Scientist: A tryptophan sits on a loop of our target, the bromodomain of human BAZ1A. The binder is an antibody Fv, numbered sequentially along each chain.

Target: GGVHELSAFEQLVVELVRHDDSWPFLKLVSKIQVPDYYDIIKKPIALNIIREKVNKCEYKLASEFIDDIELMFSNCFEYNPRNTSEAKAGTRLQAFFHIQAQKL

Starting design: VH: QVQLQESGPGLVKPSQTLSLTCTVSGYSISSGYYWHWIRQHPGKGLEWIGSIHRSGDTDYNPSLKSLVTISADTSKNQFSLKLSSVTAADTAVYYCARTDYYWGSHRYGMDVWGQGTTVTVSS VL: DIQMTQSPSSVSASVGDRVTITCKASQSISSYVAWYQQKPGKAPEPLIYYASSLESGVPSRFSGSGSGTDFTLTISSLQPEDFATYYCQQFYSTPYTFGQGTKLEIK

Here is the predicted structure of the unmutated complex.
Amino acid sequence: GGVHELSAFEQLVVELVRHDDSWPFLKLVSKIQVPDYYDIIKKPIALNIIREKVNKCEYKLASEFIDDIELMFSNCFEYNPRNTSEAKAGTRLQAFFHIQAQKL
Amino acid sequence: QVQLQESGPGLVKPSQTLSLTCTVSGYSISSGYYWHWIRQHPGKGLEWIGSIHRSGDTDYNPSLKSLVTISADTSKNQFSLKLSSVTAADTAVYYCARTDYYWGSHRYGMDVWGQGTTVTVSS
Amino acid sequence: DIQMTQSPSSVSASVGDRVTITCKASQSISSYVAWYQQKPGKAPEPLIYYASSLESGVPSRFSGSGSGTDFTLTISSLQPEDFATYYCQQFYSTPYTFGQGTKLEIK
């Protein structure tokens, strides 16, 4: 990606952060608060890390950016059963992401 | 200040449908995160009945199965509970409550409650 | 369903005492616990969310701690207005179950 593509990634991340259901995804899960999380989730990622990777131009293809966002949701659904508050937020935010990502 | 007030009939006959309304003042229902119904049986603890999310999605306690419907009317700034086929076991104080979203926080809890309304199910 | 078990069922204490109430979840719920105070004839009032965060306006003598399955509510120096029934509630998954309550009585 060029400069225009990186700007689009930044704008999409901002929209995700502003969404009401972003709260489980803003920062990495605390090992102190959730001691077993990193025993189960081997590729942790969160919106603040993705935003930093955009700022550092670490995404060369849109597919790489989309893969990190989808990994974030996949981690949520792997760790959290469907009826949990985190999984419900993830489902709604992922649906929003799919709509926004069509514009990439 | 946000205030929630339950309203509805205090006496309902067995097999009828219990209908309650929560009127919200000082806050738009569309700005909230979750809107809940909770009940407290005489001399017993609290039971979560269900909730409606700001998106319109609902979740219900499986113990009440298909007997419960929660809906919202944003034009009236109200949300409602319907519980069908009631029995004496549904006699309780019914509360409505809010869960609000707060930037960067895990504000999971019911931060505002109504005063409660007593419903008696009796022949 | 996640069971929330409170201990003790009741406590008799004096003004100035330190009181600890515990709540145990039947499975790990991270820190998705809230605490409420309920006085007779009144609705529950929020005290604590996310295991340890004080609700606005709650006196600093109240504190919460724990993660996983074991949670505590502590009142460091009991005041006359603290005699009430206390409930924990988990918000990890639906149904959002409550503990059975702990009645705090004046000695």

Colleague: Every structure and outcome here is computed, not measured. Each round builds on the best design so far, the template. The first template has no reliable predicted pose.

Scientist: Are tyrosine in place of VH His53 and aspartate in place of VL Tyr50 expected to enhance or reduce affinity?

Colleague: They are expected to do neither, so the template stays. With these CDR-H2 and CDR-L2 replacements, the antibody still lacks a dependable pose to interpret.

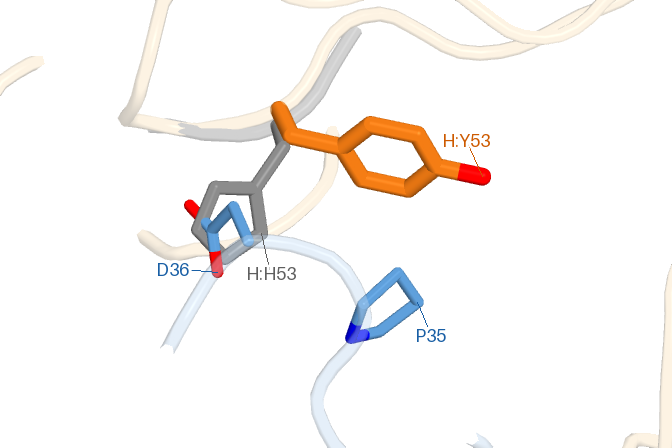
Tyrosine (orange) in place of VH His53 (gray), with target Pro35 and Asp36 (blue) and the old binder overlaid on the new pose. Throughout, dashed lines are the polar contacts of just the one model drawn; the text goes by what most predictions agree on, which may be fewer bonds.

Scientist: With aspartate in place of VL Tyr50 and glutamate in place of VL Thr94, would you call the binder stronger or weaker?

Colleague: Much stronger, by prediction, and both enter the template. A pose emerges in which VL Glu94, in CDR-L3, hydrogen-bonds through its backbone to target Asn83 and forms a salt bridge against target Lys88. VL Asp50 makes no lasting contact. The charge pairing plausibly helps, but the two effects aren't separated.

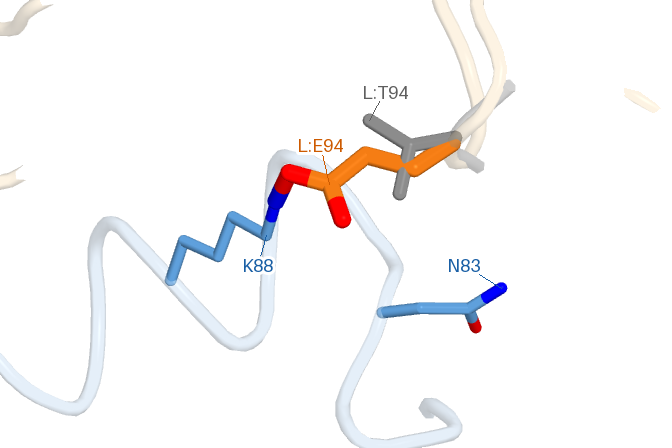
Glutamate in place of VL Thr94, with target Asn83 and Lys88.

Scientist: What is the expected outcome of tyrosine in place of VL Ser31 and threonine in place of VL Glu94?

Colleague: Probably unchanged binding, so neither is kept. In CDR-L1, tyrosine rests against target Gln33, which serine only grazes. Threonine loses the salt bridge to target Lys88 but keeps the backbone bonds to target Asn83.

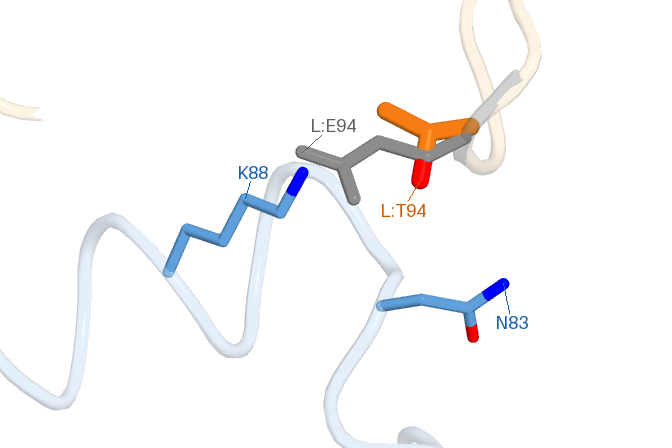
Threonine in place of VL Glu94, with target Asn83 and Lys88.

Scientist: Should aspartate in place of VH Tyr102, with threonine in place of VL Glu94, enhance or reduce affinity?

Colleague: The pair is expected to enhance it and joins the template. The contacts don't explain why: the salt bridge goes again, and neither residue at VH 102, in CDR-H3, steadily touches the target. Since threonine brings no gain in the previous pairing, I suspect the aspartate.

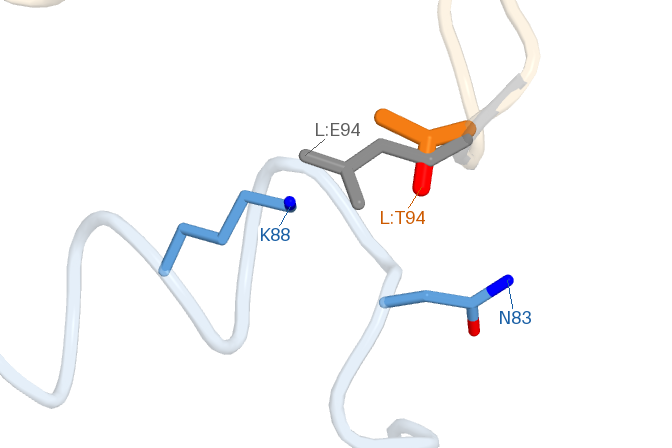
Threonine in place of VL Glu94, with target Asn83 and Lys88.

Scientist: Is binding stronger or weaker with tyrosine in place of VL Ser28, arginine in place of VL Ser30 and threonine in place of VL Ser31?

Colleague: Predicted weaker, so the template stands. Where the serines only brush the target, tyrosine hydrogen-bonds to the backbone of target Gln33, and arginine meets target Val34 and pairs with target Glu86. Threonine stays marginal. The added contacts leave the decline unexplained.

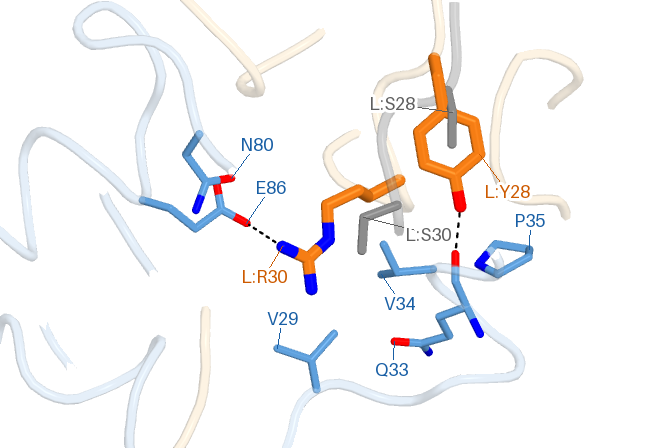
Arginine and tyrosine in place of VL Ser30 and Ser28, with target Gln33, Val34 and Glu86.

Scientist: What do you expect from tyrosine in place of VH Asp102, arginine in place of VL Ser30 and threonine in place of VL Ser31?

Colleague: Probably greatly diminished binding, and none is kept. Arginine again pairs with target Glu86, but the antibody shifts and VH His53 loses its hydrogen bond to target Arg92, which may contribute.

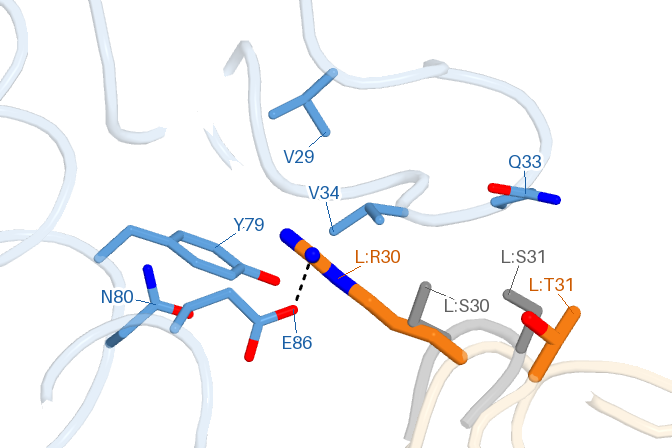
Arginine and threonine in place of VL Ser30 and Ser31, with target Gln33, Val34 and Glu86.

Scientist: Are tyrosines in place of VH Asp102 and VL Thr94 likely to be affinity-enhancing or affinity-reducing?

Colleague: Expected to be sharply reducing, so the template stays. No trustworthy pose remains. A bulky ring at VL 94 might disrupt the close backbone pairing with target Asn83, though the VH replacement could share the blame.

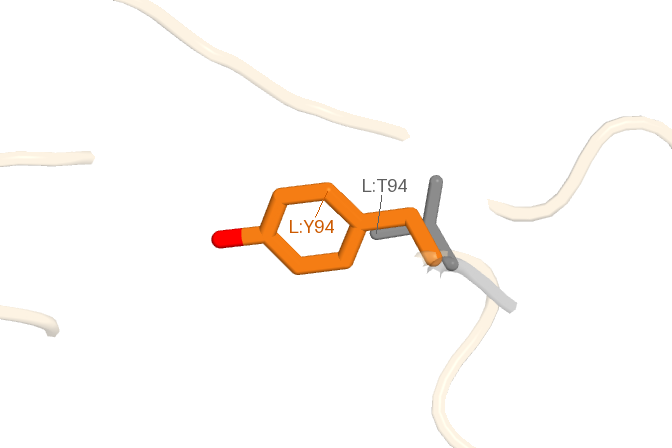
Tyrosine in place of VL Thr94, with the old binder overlaid on the new pose and no target residue near enough to draw.

Scientist: Would tyrosine in place of VH Asp102 and alanine in place of VH Gly109 make a stronger or weaker binder?

Colleague: Weaker, as modelled, and both are dropped. Neither position holds a target contact, and the decline comes despite a new hydrogen bond from VL Thr94 to target Lys88. All three rounds restoring VH Tyr102 fare worse, which suggests it is unfavorable, although it never changes alone.

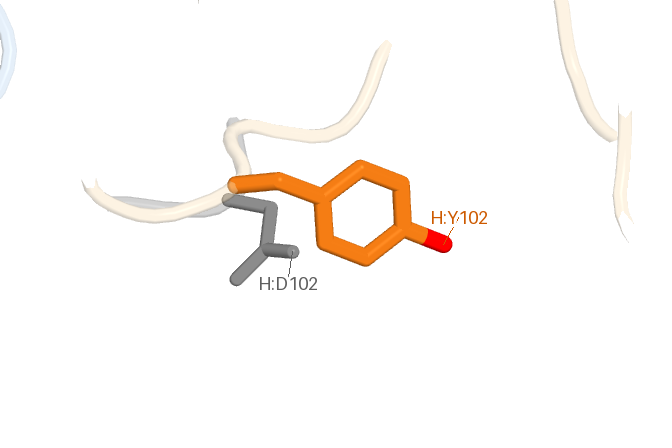
Tyrosine in place of VH Asp102, with no target residue near enough to draw.

Scientist: What should follow from threonine in place of VH Ser105, phenylalanine in place of VH Tyr108 and leucine in place of VH Met110?

Colleague: Probably improved binding, and all three CDR-H3 replacements enter the template. Phenylalanine keeps tyrosine's contact with target Trp23 and adds target Ser85; perhaps the ring fits better without its hydroxyl. Threonine now skims that tryptophan, leucine has no steady contact, and VL Thr94 gains a hydrogen bond to target Lys88. No single replacement can take the credit.

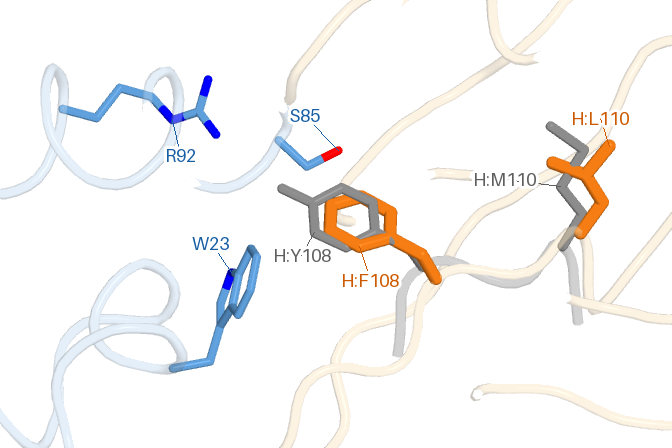
Phenylalanine and leucine in place of VH Tyr108 and Met110, with target Trp23, Ser85 and Arg92.

Scientist: Is arginine in place of VL Ser30, alone, expected to enhance or reduce affinity?

Colleague: Expected to do neither, so serine stays. Arginine lies against target Val34 and forms a salt bridge with target Glu86, but VH Phe108 loses target Ser85 and VL Thr94 loses its bond to target Lys88. Gains and losses may cancel.

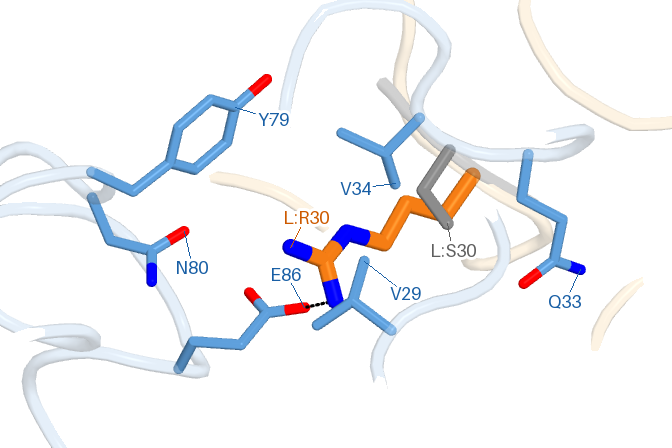
Arginine in place of VL Ser30, with target Gln33, Val34 and Glu86.

Scientist: Stronger or weaker with glutamate in place of VH Asp102 and methionine in place of VH His106?

Colleague: Predicted to be comparable, and the template holds. Glutamate preserves the charge, still without a steady partner, while methionine takes over histidine's contact with target Trp23. Gains elsewhere, including a salt bridge between VH Asp57 and target Arg92, accompany the same two losses as in the previous round.

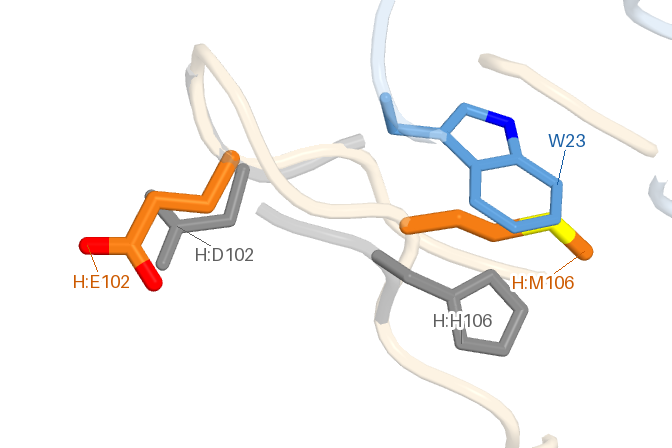
Methionine and glutamate in place of VH His106 and Asp102, with target Trp23.

Scientist: What is the expected outcome of serine in place of VH Thr105 and arginine in place of VL Ser30?

Colleague: Probably unchanged binding, so neither carries forward. Serine gives up the faint touch on target Trp23. Arginine adds a hydrogen bond to target Asn80 alongside its salt bridge, while VL Thr94 again loses its bond to target Lys88.

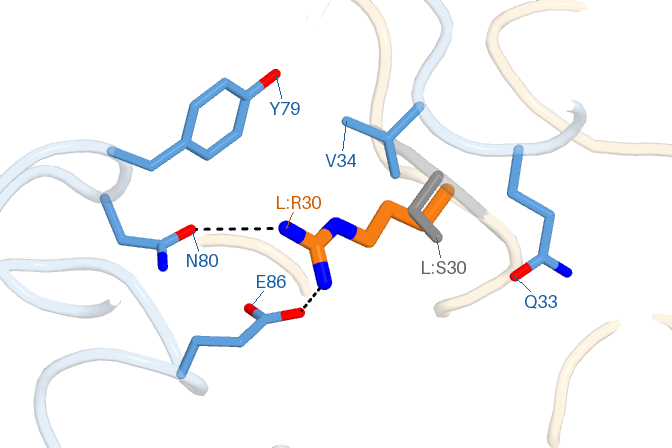
Arginine in place of VL Ser30, with target Val34, Asn80 and Glu86.

Scientist: Should isoleucine in place of VH Tyr33 enhance or reduce affinity?

Colleague: It is expected to reduce it, so tyrosine stays in CDR-H1. Both residues lie against target Asp20, but isoleucine's nonpolar side chain cannot reproduce the hydrogen bonds to target Asp21 and Trp23. VH Tyr101 also loses contact with target Asp20. I infer that this spot needs polar bonding as well as packing.

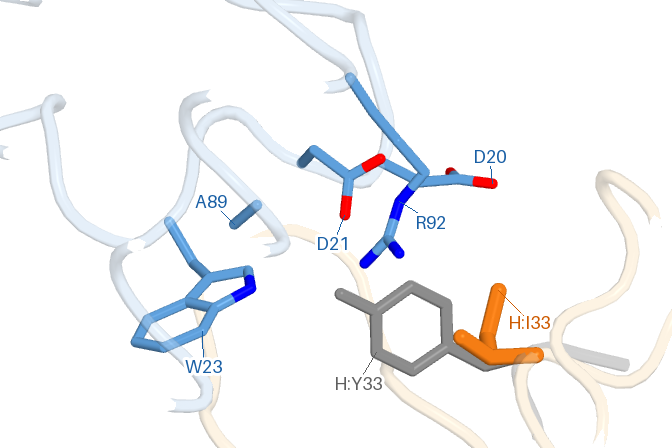
Isoleucine in place of VH Tyr33, with target Asp20, Asp21 and Trp23.

Scientist: With phenylalanine in place of VH His106 and arginine in place of VL Ser30, is the binder stronger or weaker?

Colleague: Neither, by prediction, and the template is unchanged. Phenylalanine meets target Trp23 as histidine does, and arginine pairs with target Glu86. VH Asp57 gains a salt bridge to target Arg92, while VH Phe108 loses target Ser85.

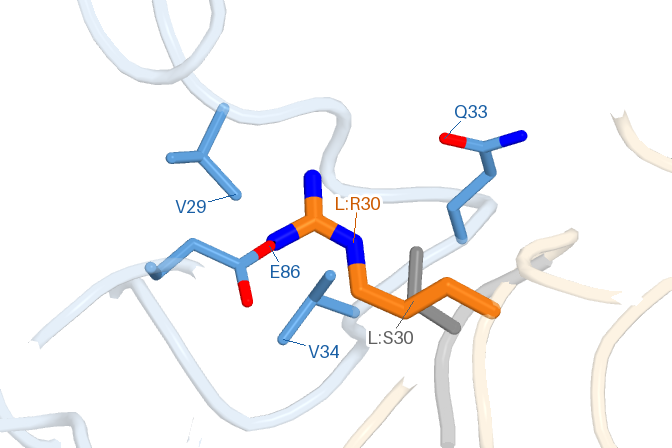
Arginine in place of VL Ser30, with target Gln33, Val34 and Glu86.

Scientist: Which design is best overall?

Colleague: The one from round nine, carrying VH Asp102, Thr105, Phe108 and Leu110, plus VL Asp50. It is predicted to bind far better than the start, with moderate confidence in its interface.

Its sequence: VH: QVQLQESGPGLVKPSQTLSLTCTVSGYSISSGYYWHWIRQHPGKGLEWIGSIHRSGDTDYNPSLKSLVTISADTSKNQFSLKLSSVTAADTAVYYCARTDYDWGTHRFGLDVWGQGTTVTVSS VL: DIQMTQSPSSVSASVGDRVTITCKASQSISSYVAWYQQKPGKAPEPLIYDASSLESGVPSRFSGSGSGTDFTLTISSLQPEDFATYYCQQFYSTPYTFGQGTKLEIK

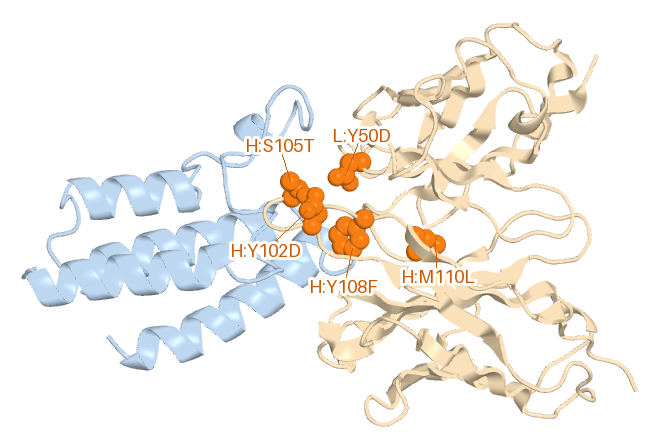
The final complex, with the target pale blue, the binder pale orange and side chains that differ from the start as orange spheres.

Scientist: So what does this target want?

Colleague: Around target Trp23, the predictions favor a hydrogen-bonding tyrosine at VH 33 and aromatic rings at VH 108 and VL 32, while VH 106 appears to accept histidine, methionine or phenylalanine. The backbone of VL Tyr92 and Thr94 pairs with target Ser85 and Asn83, and glutamate also fits at VL 94. Charges are matched too, although these pairs go untested: VH Arg54 with target Asp20, and VH Asp59 with target Lys88. VH Tyr34 and His53 hydrogen-bond to target Arg92.

The predictions also lean toward an acidic residue over tyrosine at VH 102, and away from isoleucine at VH 33 and possibly tyrosine at VL 94. They give no reason to add arginine at VL 30, whose salt bridge forms repeatedly without yielding a better design.